Editing a minibinder against Drosophila Dscam

A leucine on one of the target's strands, with a serine beside it and a threonine and valine close by, marks the site studied here. The target is Down syndrome cell adhesion molecule (Dscam), isoform AK, from Drosophila melanogaster, and the binder is a helical protein of 74 residues. All structures and outcomes below are computed predictions about the interface, and none is measured.

Target sequence: GASGSVPPSIAPFSFGDDPVNTGENAGVQCMVQKGDVPITIKWTLNSRPIINGEEGITILKLSPKTSVLNIAAVEQDHRGVFKCIAENKAGSSFTTSELKVN

Starting binder: EEEEEEEKLTPKQLKSLVKVASGFFKKYLKEFGDKNEELKKEILEAIKKLEEKEGNYKEIVKVLKKVFKAIEKQ

Predicted complex (target, then binder):
Amino acid sequence: GASGSVPPSIAPFSFGDDPVNTGENAGVQCMVQKGDVPITIKWTLNSRPIINGEEGITILKLSPKTSVLNIAAVEQDHRGVFKCIAENKAGSSFTTSELKVN
Amino acid sequence: EEEEEEEKLTPKQLKSLVKVASGFFKKYLKEFGDKNEELKKEILEAIKKLEEKEGNYKEIVKVLKKVFKAIEKQ
């Protein structure tokens, strides 16, 4: 069986303090600092799961421990709490940041 | 033997991704850049490459993947 493995830990990310105007870009990176691969990385917006291409949101897994989320043109529907959830066999963790839209 | 990408980004999406990623790398260097000289040089080279090149999805994604994999090894 699997020996004890390290659950994920996620570096904090932030969209910043200032609201973003519609039409501007926004993006963040979910980087797992600790945790044994394979790691599943998922995103939610206001508790709803989101995947690449939905609602004008780009999500790319760039490495086993990094997923980037990018919005080329922010709209009112992007307003809210983005959560990155990382999970492996040892456990899960998450971190959040609010995207404010004018 | 390259794996084909299913999805391409529009020029605007690609430009936005480059801007966001470059900003992250600059912040990373400010906080952690002195801890690994070889990684610092790699990230600086990547930032320059990203800011000089536009519109080439495969090259940009390749640079991003290489840098994020290197950061993960820390």

The binder meets the target mainly through helices 2 and 4. Each mutant is made from the running best and compared with it, and edits always name binder residues.

1. What does S16->P do? Binder S16, in helix 2, hydrogen-bonds to target N25 and N70 and rests against A72. Result: The edit is predicted to be severely damaging, and the starting design remains the running best. The mutant has no reliable bound position. Proline lacks both a hydroxyl and a backbone NH, and it probably distorts the helix where it meets the target.

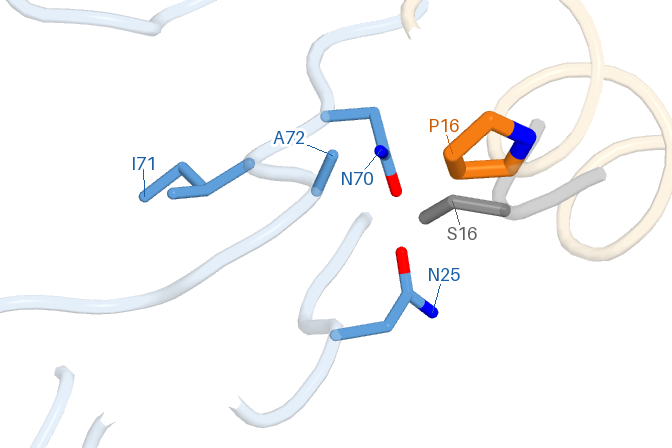
Binder edit S16->P near target N25, N70 and A72, with the old side chain gray, the new one orange and target residues blue. The close-ups each come from a single predicted structure, whose polar contacts are dashed; the description keeps to bonds found in a majority of the models.

2. How does V20->H fare? Binder V20, a turn further along helix 2, lies against target G27. Result: The mutant comes out ahead in the prediction and becomes the running best. H20 covers target A26 and G27 and hydrogen-bonds to N25, while binder S16 trades its bond to N25 for a backbone-mediated one with N70. Glycine leaves room on the target's surface, which a flat ring with polar edges probably uses better than valine.

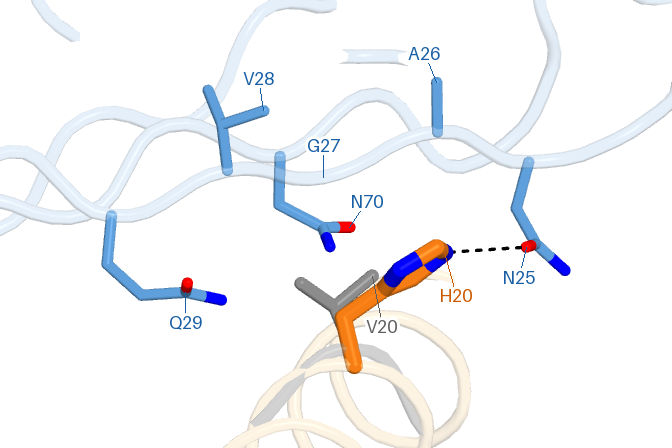
V20->H beside target N25, A26 and G27.

3. What follows from Q13->I/H20->F/F68->I? Binder Q13 touches target A72, H20 engages N25 through G27, and F68 in helix 4 spreads over Q29, M31, L62, T66 and V68. Result: The combination is computed to be highly unfavorable. I13 meets target T58, F20 lies along G27 to Q29 and V68, and I68 reaches only L62 and T66. Losing histidine's hydrogen bonding may contribute, but the edits cannot be judged separately.

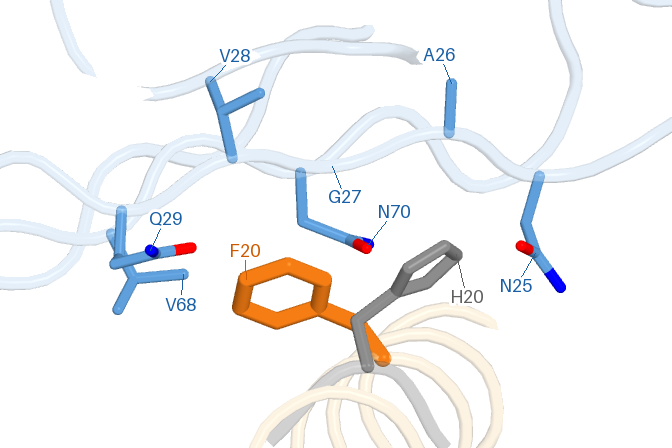
H20->F among target G27, V28, Q29 and V68.

4. What about L9->M/Q13->M/L64->A/E72->Y? Binder L9, Q13 and L64 touch target T58, A72 and L62, respectively. Binder E72 hydrogen-bonds to target S63 and T66 and to the backbone at K65 and T66. Result: This mutant falls far behind in the prediction, with no dependable placement on the target. Alanine offers less nonpolar surface than leucine, and tyrosine is unlikely to reproduce the carboxylate's bonds, so either could be responsible.

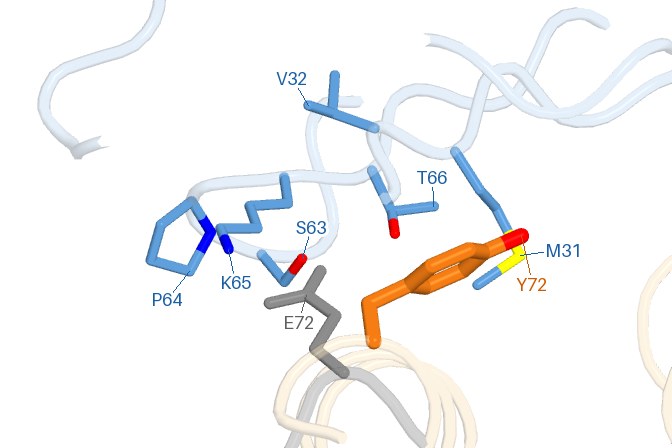
E72->Y, overlaid on the running best's pose, near target S63, K65 and T66.

5. What is the effect of S16->G? Binder S16 now bonds to target N70 and sits against N25 and A72. Result: The edit is predicted to be tolerated, with no clear gain, and is not kept. G16 bonds through its backbone to target N25 and N70. Binder Q13 gains bonds to target N52 and T58, while H20 loses its bond to N25. The serine hydroxyl thus seems dispensable, which suggests that proline's problem lies in the backbone.

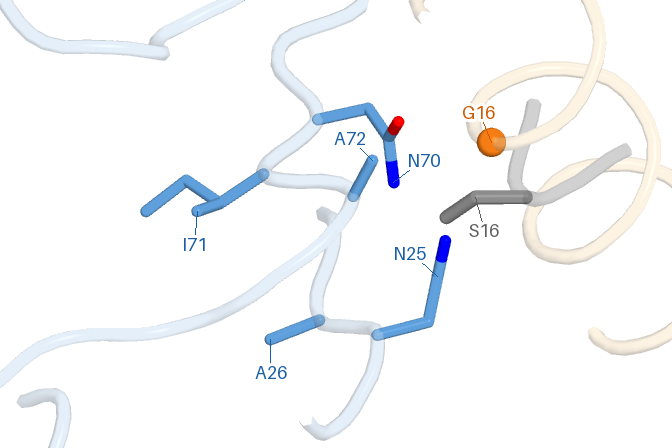
S16->G facing target N25, N70 and A72.

6. How does K19->E/H20->M/K69->R/E72->N compare? Binder K19 grazes target N25, H20 engages N25 through G27, K69 leans on S63, and E72 bonds around S63 and T66. Result: It comes out level in the prediction, so the running best stands. E19 bonds to target N25, and M20 covers G27, V28, V68 and N70. R69 keeps the contact with target S63, and N72 still bonds to both S63 and T66. Hydrogen bonding may therefore matter more than charge at binder position 72.

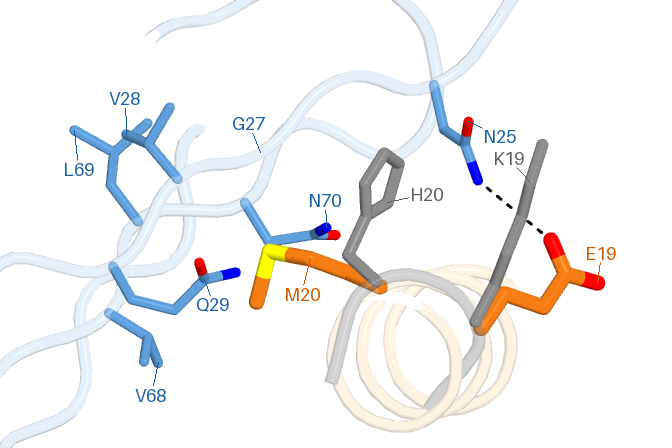
H20->M and K19->E near target N25, G27, V28, V68 and N70.

7. What comes of E1->S/K8->R/A21->M/F68->I? Binder E1, K8 and A21 make no lasting target contact, while F68 spans the patch around target M31, L62 and V68. Result: The set is computed to be favorable, and all four edits enter the running best. M21 reaches target L62 and V68, I68 touches L62 and T66, R8 brushes N52, and S1 stays clear. Binder H20 now bonds to target Q29 instead of N25 and touches V28. F68->I also appears in mutant 3, so context evidently matters: methionine may cover nonpolar surface that the phenylalanine vacates.

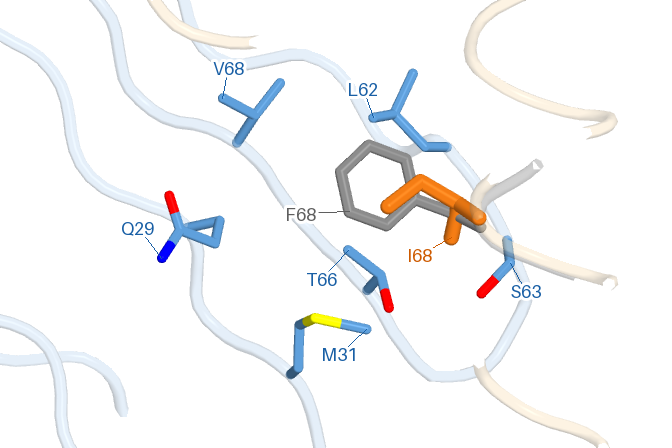
F68->I with target Q29, M31, L62, T66 and V68.

8. Where does K65->L/I68->N/E72->Q land? In helix 4, binder K65 lies on target L62, I68 on L62 and T66, and E72 bonds to S63 and T66. Result: The mutant is predicted to be strongly damaging. L65 touches target L62 and S63, and N68 adds a bond to T66, but Q72 bonds only to T66. Binder F24 also loses contact with target M31. A polar amide against leucine and the missing bond to target S63 are both plausible costs.

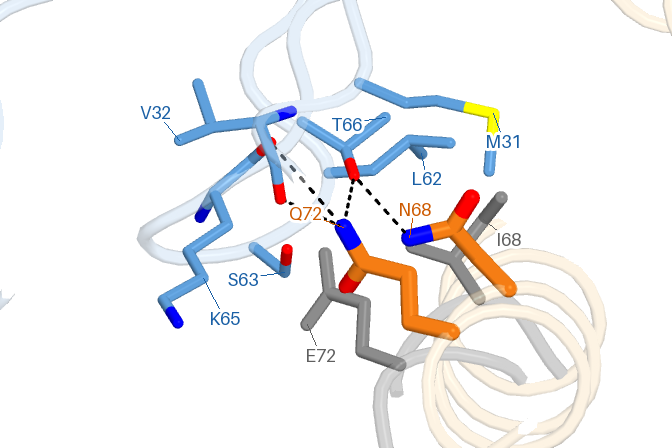
I68->N and E72->Q near target L62, S63 and T66.

9. What happens with V61->T/L64->V/I68->K? Binder V61 skims target L60, and L64 and I68 both press on L62. Result: These edits are computed to be very unfavorable, and no trustworthy complex emerges. Shortening one side chain and placing a charge on another probably spoils the nonpolar cover over target L62.

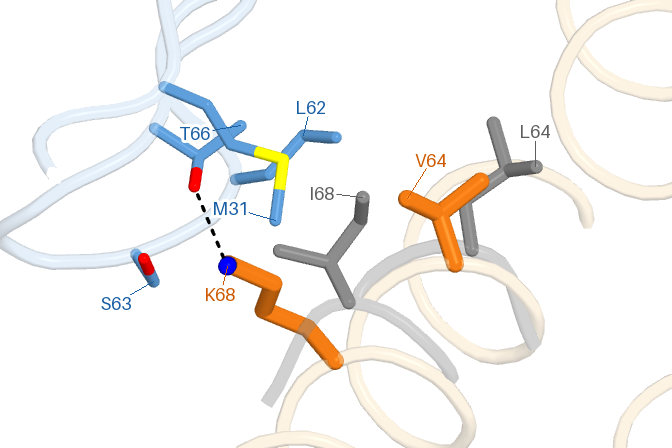
I68->K and L64->V around target M31, L62 and T66.

10. How does S16->Y/I68->H/K69->M perform? Binder S16 bonds to target N70 and touches A72, I68 sits on L62 and T66, and K69 meets S63. Result: The prediction puts it far behind. Y16 contacts target N25 and A72 but makes no bond to N70. H68 adds target M31 to its neighbors, and M69 stays on S63. Although contacts are plentiful, tyrosine may be too bulky for its place, or histidine too polar beside target L62.

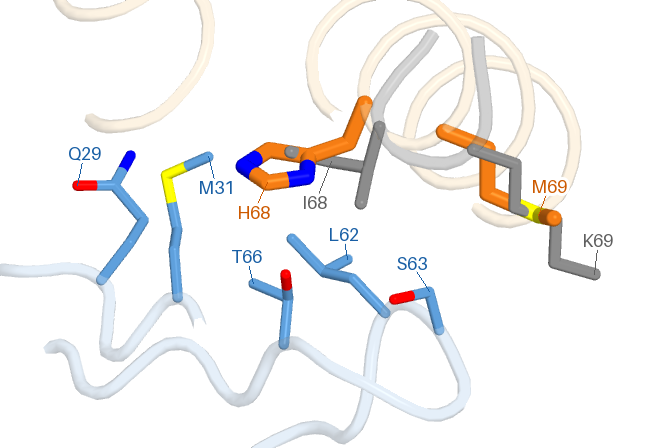
I68->H and K69->M beside target M31, L62, S63 and T66.

11. What does Q13->D/K69->P/E72->T bring? Binder Q13 only brushes target T58, N70 and A72, K69 rests on S63, and E72 bonds to S63 and T66. Result: The change is predicted to be heavily damaging. D13 remains peripheral, P69 hardly reaches target S63, and T72 touches M31 with neither of glutamate's bonds. Those lost bonds and a proline within helix 4 are the likeliest causes.

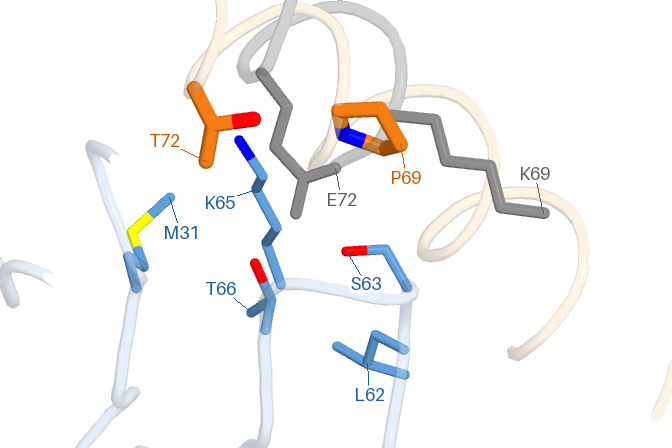
E72->T and K69->P near target M31, S63 and T66.

12. What is the outcome of E7->R/L9->I/S16->G? Binder E7 has no stable target contact, L9 lies on target T58, and S16 engages N70 and A72. Result: The mutant is predicted to be advantageous, and the running best takes all three edits. G16 bonds through its backbone to target N25 and N70, I9 only grazes T58, and R7 makes no steady contact. Glycine may let the helix sit closer, but it is neutral alone in mutant 5, on an earlier background. The contacts do not fully explain the gain.

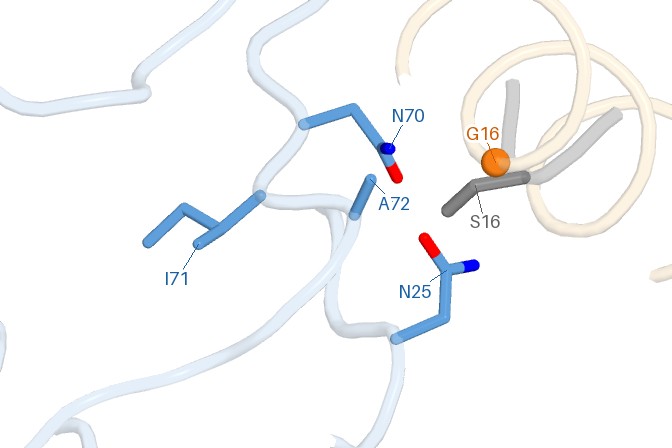
S16->G next to target N25, N70 and A72.

13. How does E5->D/I9->R/L17->F turn out? Binder E5 and I9 lightly touch target L60 and T58, respectively, and L17 sits on V68. Result: It is computed to be sharply unfavorable. F17 spreads across target T58, I59, L60, V68 and N70, R9 bonds to the I59 backbone, and D5 brushes N52. The added contacts do not account for the loss, though the larger ring might crowd the interface.

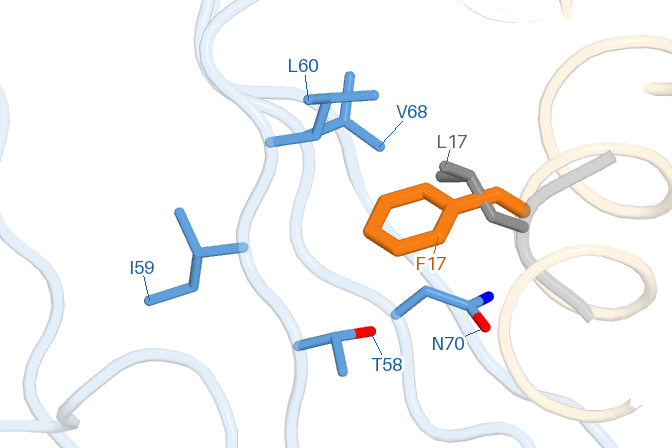
L17->F against target T58, I59, L60, V68 and N70.

14. What does E59->K do? Binder E59 is in helix 4 and has no persistent target contact. Result: The charge reversal is predicted to be tolerated, without benefit, and is not carried forward. K59 also stays off the target, which probably explains why little changes.

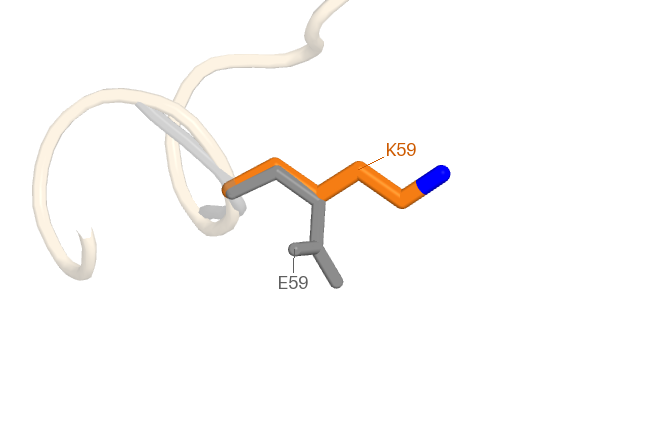
E59->K, with no target residue near enough to be drawn.

15. How does Q13->R/G16->A/K19->Y/Y57->R fare? Binder G16 bonds through its backbone to target N25 and N70. Binder Q13 skims target G56, T58, N70 and A72, K19 skims N25, and Y57 skims L60. Result: The prediction shows a near tie, and the running best is unchanged. R13 meets target G56, Y19 lies on N25, R57 loses touch, and A16 keeps the N25 bond while contacting A72. Binder H20 loses its bond to the target G27 backbone, but L17 gains a backbone bond with N70. Gains and losses appear to cancel.

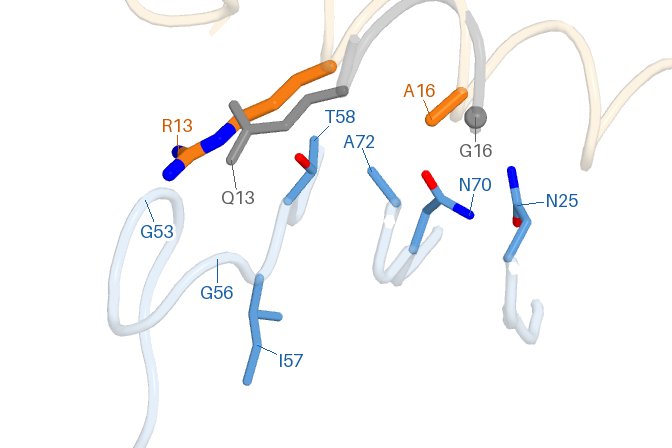
Q13->R and G16->A near target N25, G56, T58, N70 and A72.

16. What follows from V63->I? Binder V63, in helix 4, makes no regular contact with the target. Result: The edit is computed to be neutral and is not retained. I63 makes none either, so its extra carbon presumably leaves the interface undisturbed.

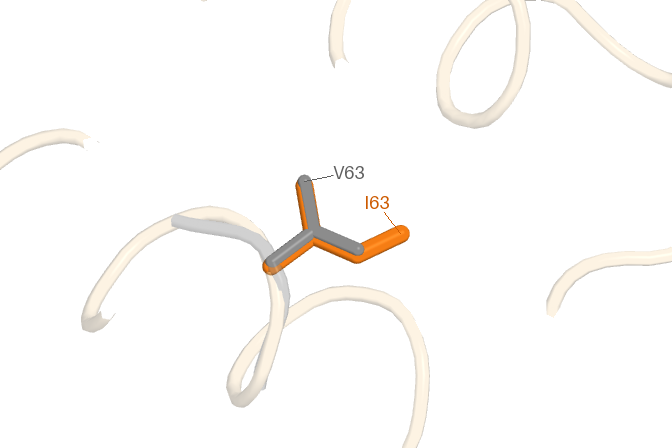
V63->I, with no target residue within drawing range.

17. What about L17->E/L64->I/K69->T/E72->S? Binder L17 contacts target V68, L64 contacts L62, K69 contacts S63, and E72 bonds to S63 and T66. Result: The mutant comes out far behind in the prediction and finds no convincing position on the target. Glutamate would put a charge against target V68, and serine may be too short to replace E72's bonds, but no single cause is isolated.

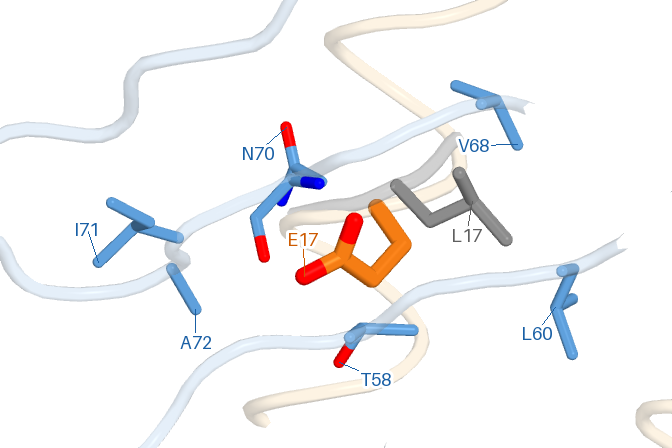
L17->E, overlaid on the running best's pose, near target L60, V68 and N70.

18. Where does R8->M/L64->I/K65->L/I68->T land? Binder R8 grazes target N52, while L64, K65 and I68 surround L62, with I68 also on T66. Result: The set is computed to be unfavorable, though less so than mutant 17. The helix 4 replacements keep the same partners, and M8 makes a backbone bond with target N52. Binder H20, however, loses target V28 and its bond to the G27 backbone. Smaller, more polar threonine may cover target L62 less well, although the contacts leave the cause open.

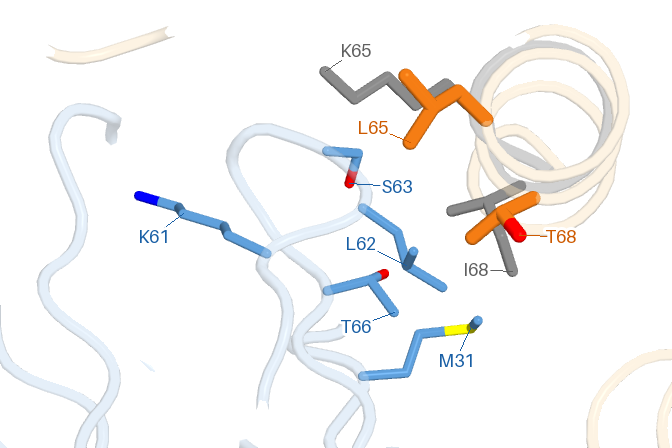
I68->T and K65->L near target L62, S63 and T66.

19. What is the effect of R8->S/Q13->M/L64->M/K65->A? Binder R8 and Q13 lightly touch the target around N52 and T58, and L64 and K65 lie on L62. Result: The edits are predicted to be tolerated, with no net gain, and are not adopted. S8 bonds to target N52, M13 rests on T58, and M64 stays on L62. A65 scarcely reaches target L62 and binder I68 leaves it, but binder M21 moves onto it while L17 and V61 meet target L60. Flexible methionines probably keep the nonpolar patch covered.

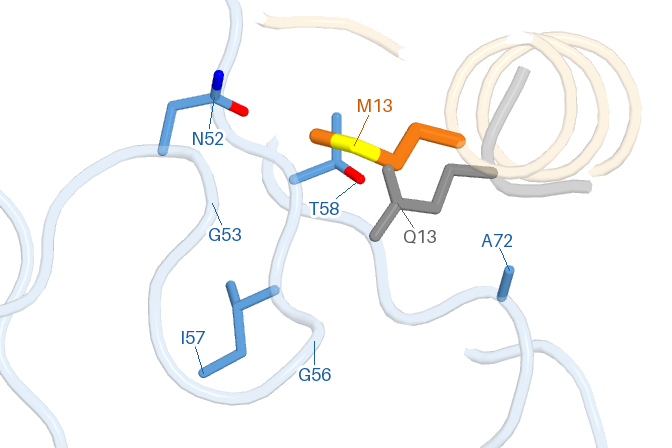
Q13->M near target G56, T58 and A72.

The overall best is mutant 12, which carries E1->S/E7->R/K8->R/L9->I/S16->G/V20->H/A21->M/F68->I. It comes out far ahead of the starting design in the prediction, with a confidently modelled interface.

Final binder: SEEEEERRITPKQLKGLVKHMSGFFKKYLKEFGDKNEELKKEILEAIKKLEEKEGNYKEIVKVLKKVIKAIEKQ

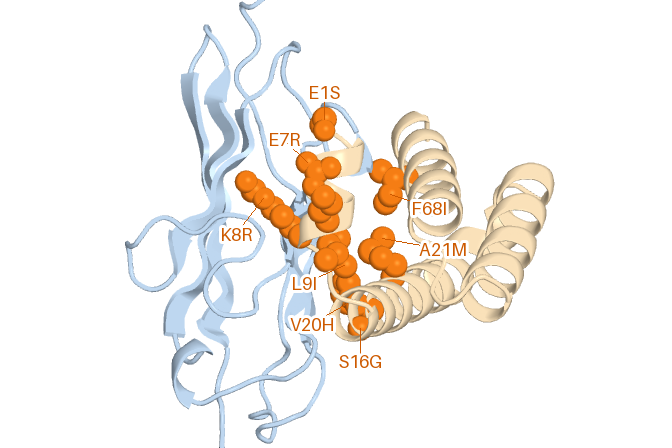
The whole final complex, with the target pale blue, the binder pale orange and side chains that differ from the start shown as orange spheres.

Against this target, the predictions favor nonpolar cover over L62 and V68, with hydrogen bonds on either side. Binder L17 and M21 cover target V68, while L64 and I68 cover L62, helped by a more replaceable K65. Methionine is also accommodated at binder position 64. Binder F24 lies on target Q29 and M31, but is never varied.

On helix 2, the predictions favor a small residue at position 16 (glycine, serine or alanine) facing target N25 and N70. They also favor histidine at 20, lying over target G27 and bonding to its backbone and to Q29. This is the only improvement isolated by a single edit. On helix 4, position 72 does best with a side chain that bonds to both target S63 and T66, as glutamate and asparagine do, with lysine or arginine at 69 resting on S63.

Proline at binder position 16 is the clearest thing to avoid. The other warnings come from combined edits and are less certain: tyrosine at 16, phenylalanine or glutamate at 17, shorter or beta-branched residues at 64, polar or charged residues at 68, proline at 69, and replacements at 72 that give up its bonds. Extra contacts alone do not reliably improve predicted binding.